Student: A phenylalanine in a target loop lies against both helices of this 72-residue minibinder. The target is the outer membrane lipoprotein Blc from Pandoraea.

Target sequence: MNKMTRWAGAVMVSFSVVAAVAWGQSGQESLTTRVRPVQKIDKARYVGTWYEIARYPNFFERKCVSDVTAQYAARPDGRIEVTNRCRKDDGTWVSDTGLARTDGQGTGTARFKVTFAPQWLHWIPWLWANYWVIVLDDDYQFAAVGEPSREYLWVLSRTPTMDDNALNQMRAQLRKQGYDTDKLVLTPQKASAPAVPPAGASDAGQRK

Starting binder: DEEKEEKVKKELKKLHKKYSKASSQFNKVLNDKGIKGKEKEKMLLKLEKKIDKLYDQMKTILQDNGLIPPFN

How are the variants judged?

Tutor: Each is compared with the running best. Structures and binding changes alike are computed predictions, not measurements.

Student: Does Ser23Tyr, in the binder's first helix, leave binding unchanged?

Tutor: No, predicted binding drops sharply. The serine only grazes the target's Phe59, Phe60 and Glu151, and with tyrosine the binder cannot be placed reliably. The ring may be too large for this spot.

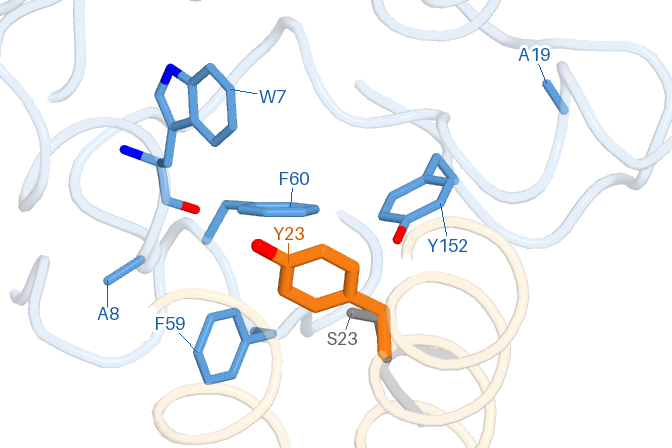
Ser23Tyr, with the old side chain gray, the new one orange, and target residues including Phe59, Phe60 and Tyr152 blue. Only one of the repeated predictions is pictured each time, with dashes for its possible hydrogen bonds; the text follows the consensus of the predictions, so the two can differ.

Student: Is the Glu48Asp variant a stronger binder than the running best?

Tutor: No, it is predicted to be far weaker. From the second helix, Glu48 rests against the target's Phe59 and forms a salt bridge with its Arg62. Aspartate keeps the charge, yet no dependable complex emerges, perhaps because it is one carbon too short.

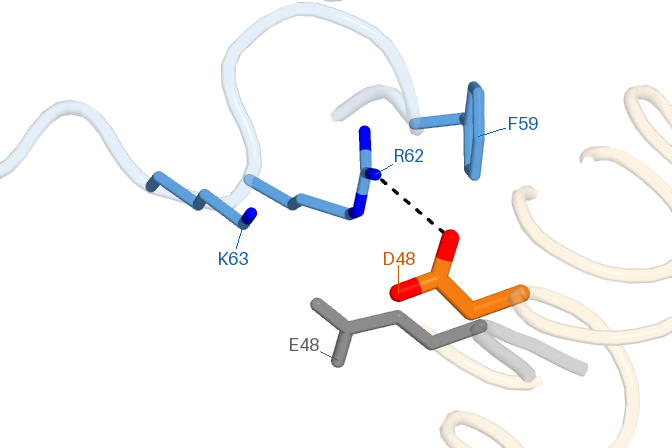
Glu48Asp beside target Phe59, Arg62 and Lys63.

Student: Does the Asn31Phe variant outperform the running best at binding?

Tutor: No, it underperforms badly in the prediction. Asn31, in the first helix, hydrogen-bonds to the backbone of target Pro57 and contacts target Lys183. A phenylalanine side chain cannot make that bond, which may be why the binder's placement becomes uncertain.

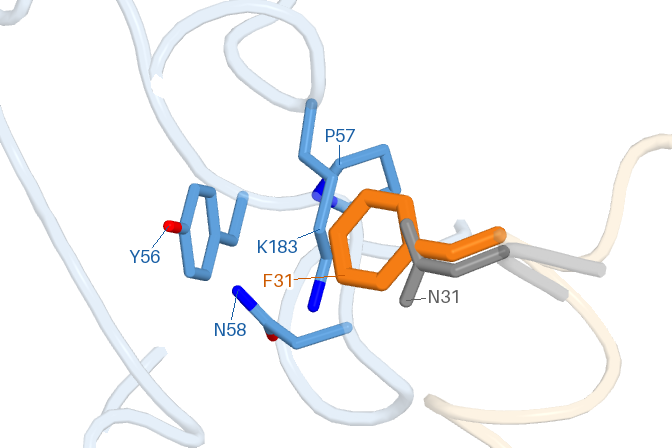
Asn31Phe laid onto the earlier pose, near target Pro57, Asn58 and Lys183.

Student: Is there any binding benefit from His16Glu/Phe26Trp?

Tutor: None, the pair is a large predicted liability. Along the first helix, His16 meets target Val18 and Trp126, while Phe26 meets target Phe59 and Arg62. The variant has no trustworthy arrangement. A charge beside nonpolar groups or an oversized ring could be responsible, but their effects cannot be separated.

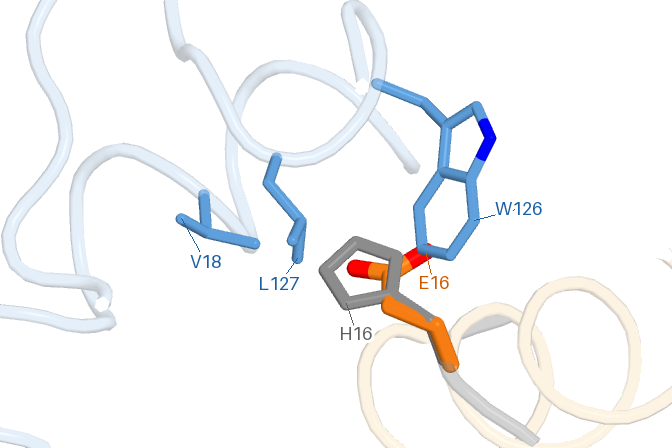
His16Glu laid onto the earlier pose, with target Val18, Trp126 and Leu127.

Student: Does Leu30Met leave binding unchanged?

Tutor: No, computed binding falls steeply. Leu30, in the first helix, sits against target Pro57 and Asn58. Methionine is also hydrophobic but gives no well-defined complex, suggesting that leucine's compact, branched shape matters.

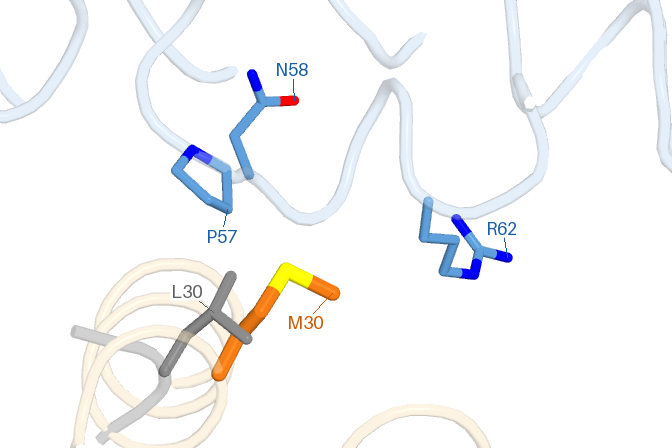
Leu30Met near target Pro57, Asn58 and Arg62.

Student: Is Leu30Tyr/Pro69Ser a stronger binder than the running best?

Tutor: No, it is modelled as much weaker, with no reliable placement. The leucine against target Pro57 and Asn58 is again replaced, while Pro69, in the binder's tail loop, has no consistent contact to lose. That points toward position 30 without proving it. The starting design remains the running best.

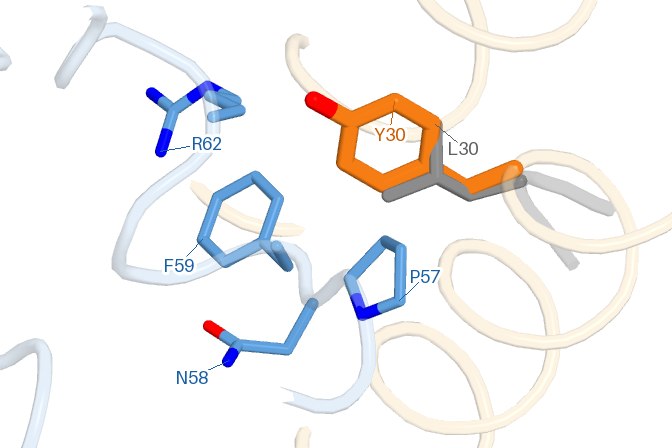
Leu30Tyr with target Pro57, Asn58, Phe59 and Arg62.

Student: Does Lys9Met outperform the running best at binding?

Tutor: Yes, by a wide predicted margin, and it is carried forward. Early in the first helix, lysine contacts target Trp123, whereas methionine reaches both Trp123 and Ile124. An uncharged, flexible chain plausibly suits this hydrophobic patch better. The binder also shifts, and its Leu67 backbone gains a hydrogen bond to target Trp120.

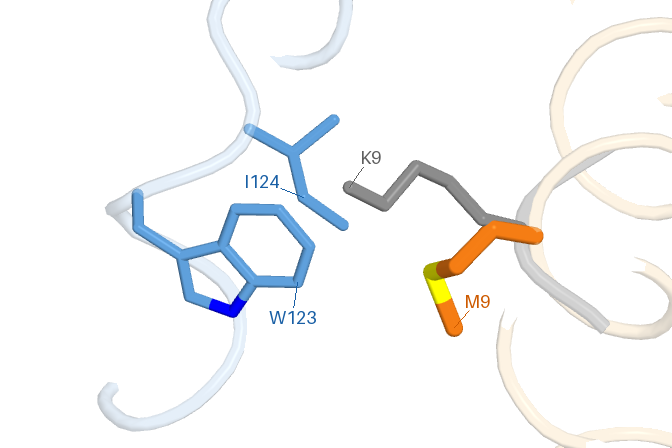
Lys9Met at target Trp123 and Ile124, with the old binder laid onto the new pose.

Student: Any binding benefit from Asn27Met?

Tutor: None, it is a severe predicted liability. Asn27, in the first helix, lies against target Asn58 and hydrogen-bonds to the target's Glu151, Tyr152 and Phe59 backbone. Methionine cannot reproduce that network, which probably explains why no convincing complex appears.

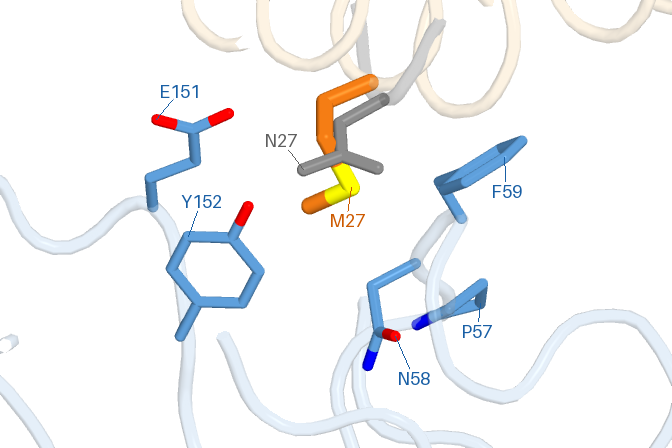
Asn27Met laid onto the earlier pose, among target Asn58, Phe59, Glu151 and Tyr152.

Student: Does Ile68Gln leave binding unchanged?

Tutor: Yes, predicted binding is about the same, so isoleucine stays. It rests on target Trp120 from the tail, whereas glutamine only brushes target Trp7, Pro118 and Trp120. As the binder moves, its His16 trades target Leu127 for Trp23, and its Leu67 loses the hydrogen bond. These tail contacts seem dispensable or easily offset.

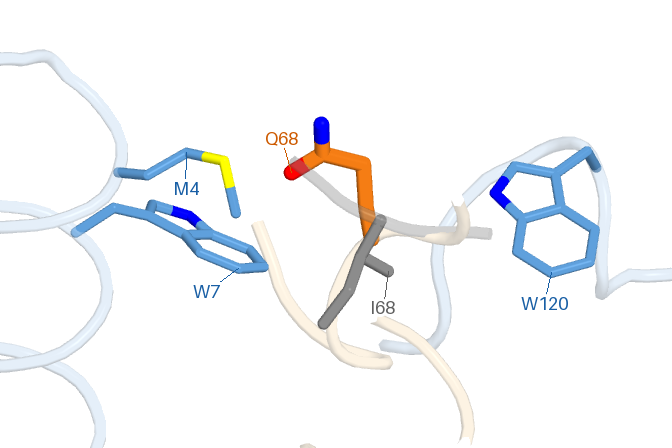
Ile68Gln near target Met4, Trp7 and Trp120, with the old binder laid onto the new pose.

Student: Is Asn27Leu a stronger binder than the running best?

Tutor: No, it is expected to be far weaker, and its position on the target is unresolved. Leucine is close to asparagine in size but offers no side-chain hydrogen bonds to target Phe59, Glu151 or Tyr152. Together with methionine, it suggests that this position needs polarity.

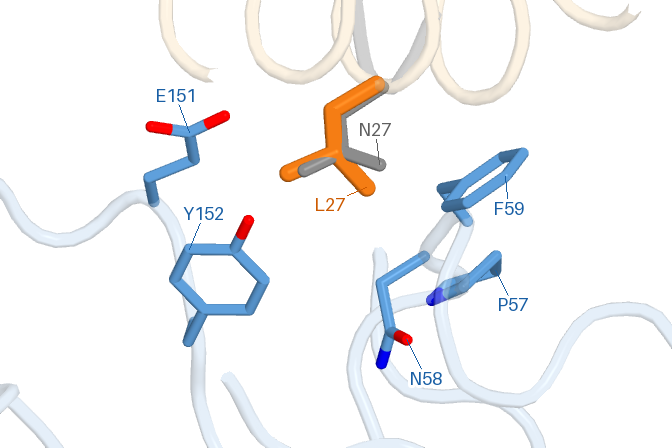
Asn27Leu laid onto the earlier pose, among target Asn58, Phe59, Glu151 and Tyr152.

Student: Does Ser23Trp outperform the running best at binding?

Tutor: No, it falls far short in the prediction. In the running best, serine contacts target Phe60. Tryptophan adds Phe59, but the binder shifts, parting its Tyr19, Asn31 and Glu48 from target Phe60, Lys183 and Phe59, respectively. As with tyrosine, bulk seems to be the problem.

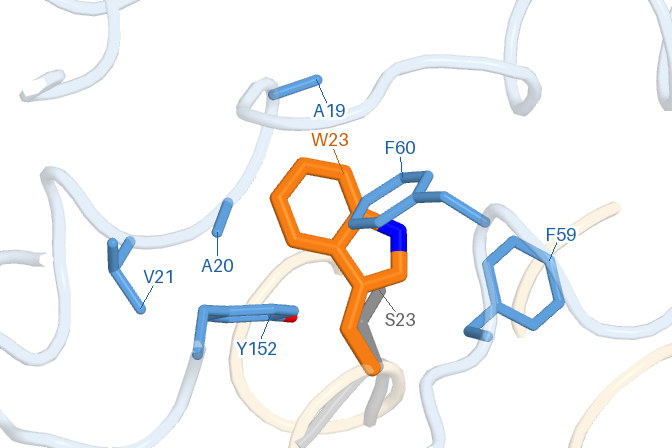
Ser23Trp near target Ala19, Phe59, Phe60 and Tyr152, with the old binder laid onto the new pose.

Student: Any binding benefit from Ser23Val?

Tutor: Yes, a clear predicted benefit, and it joins Lys9Met in the running best. Valine touches both target Phe59 and Phe60, where serine meets only Phe60. A small hydrophobic group apparently fits where large rings do not. The gain comes although binder Tyr19 loses target Phe60, binder Glu48 loses target Phe59, and the binder's Leu67 hydrogen bond disappears.

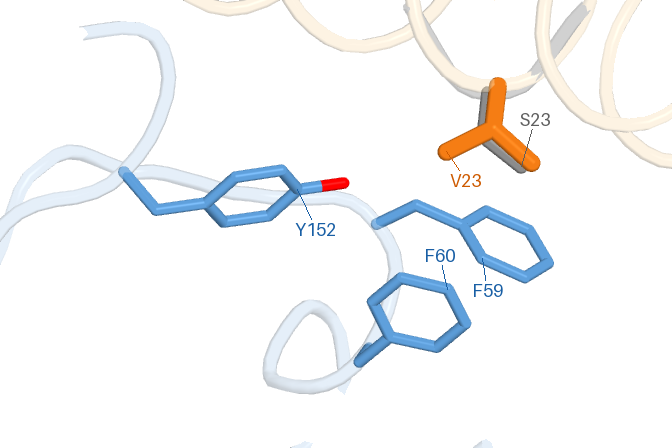
Ser23Val beside target Phe59, Phe60 and Tyr152.

Student: Does Pro69Val leave binding unchanged?

Tutor: Yes, computed binding is essentially level, so proline is retained. In the running best this tail proline leans on target Trp120, which valine hardly reaches. The binder resettles, bringing its Asn27 against target Glu151 and possibly compensating.

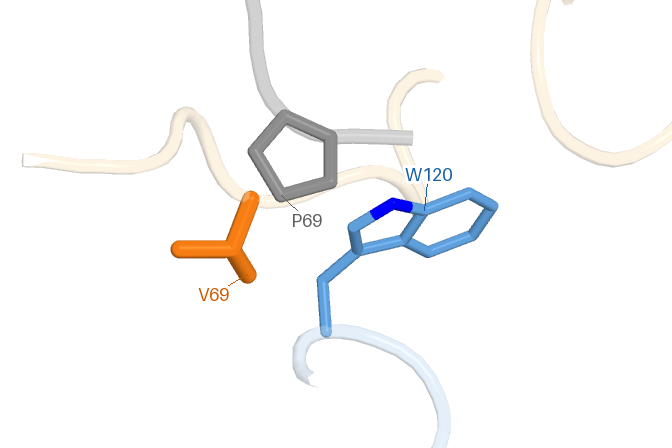
Pro69Val at target Trp120, with the old binder laid onto the new pose.

Student: Is Leu12Ile a stronger binder than the running best?

Tutor: No, they are predicted to be roughly equivalent, and leucine stays. Either side chain meets target Trp126 from the first helix, despite a shift in pose. That broad ring seems to accept both branching patterns.

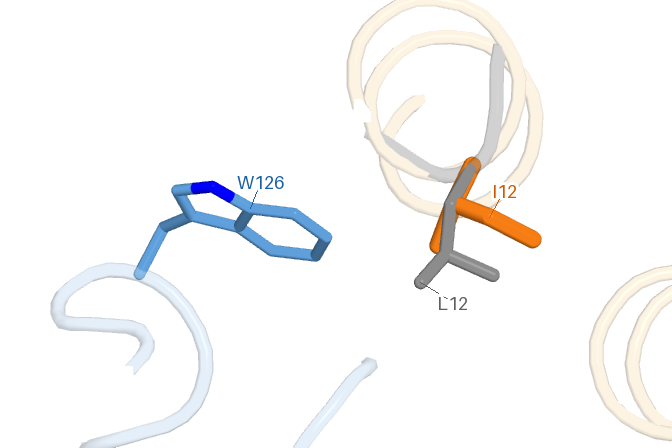
Leu12Ile at target Trp126, with the old binder laid onto the new pose.

Student: Does Phe26Val outperform the running best at binding?

Tutor: No, it underperforms in the prediction. Phenylalanine spans target Phe59 and Arg62, while valine keeps only Phe59. The binder shifts and its Asn27 settles against target Tyr152, but that apparently does not replace a ring lying along the arginine.

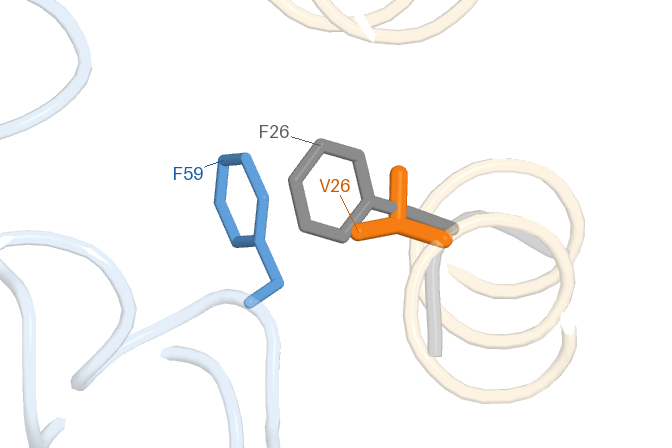
Phe26Val at target Phe59, with the old binder laid onto the new pose.

Student: Any binding benefit from Glu5Leu/Phe71Asp?

Tutor: Yes, a predicted benefit, and both substitutions are kept. In the first helix, Glu5 has no persistent contact and leucine just skims target Trp123. At tail position 71, neither residue steadily engages the target. The binder shifts, so its Tyr19 meets target Ala19, its Ile68 meets target Leu121, and its Leu67 backbone again bonds to target Trp120. The substituted residues' own contacts do not explain the gain, and neither can be credited alone.

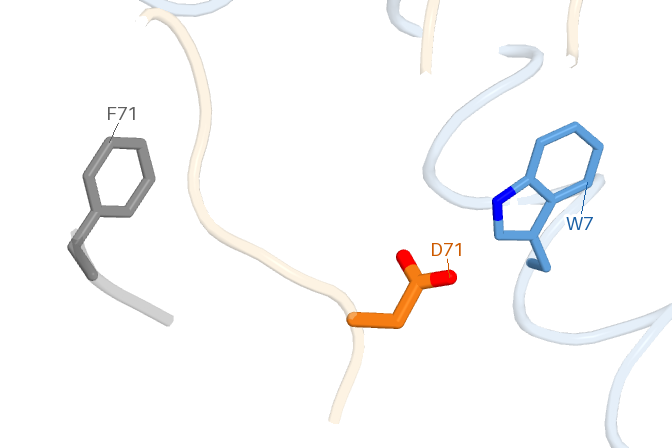
Phe71Asp with target Trp7, and the old binder laid onto the new pose.

Student: Which design ranks highest overall?

Tutor: The one carrying Glu5Leu/Lys9Met/Ser23Val/Phe71Asp, which has a confidently modelled interface and is predicted to bind far better than the start.

Its sequence: DEEKLEKVMKELKKLHKKYSKAVSQFNKVLNDKGIKGKEKEKMLLKLEKKIDKLYDQMKTILQDNGLIPPDN

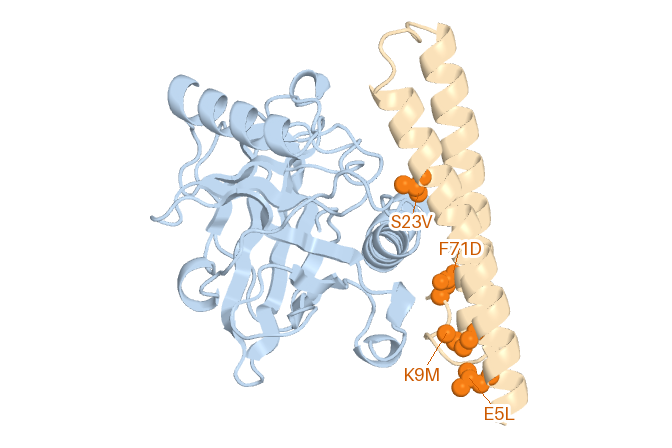
The whole final complex, with the target pale blue, the binder pale orange and side chains that differ from the start as orange spheres.

Student: What does this target want from a binder?

Tutor: The predictions favor a precise fit around the target loop from Pro57 to Arg62. On the binder, that means hydrogen-bonding asparagines at 27 and 31, a glutamate at 48 long enough for the salt bridge, phenylalanine at 26, leucine at 30 and a small hydrophobic residue such as valine at 23.

Along the target's Trp123, Ile124 and Trp126, they favor nonpolar side chains: methionine at binder position 9, and leucine or isoleucine at 12. Binder Tyr55 also lies against target Trp7, Val11, Met12 and Phe15, though no variant tests it, while tail positions 68 and 69 tolerate glutamine and valine, respectively.

They disfavor large rings at 23, hydrophobic replacements for either asparagine, shorter side chains at 26 or 48, and methionine, or possibly tyrosine, at 30.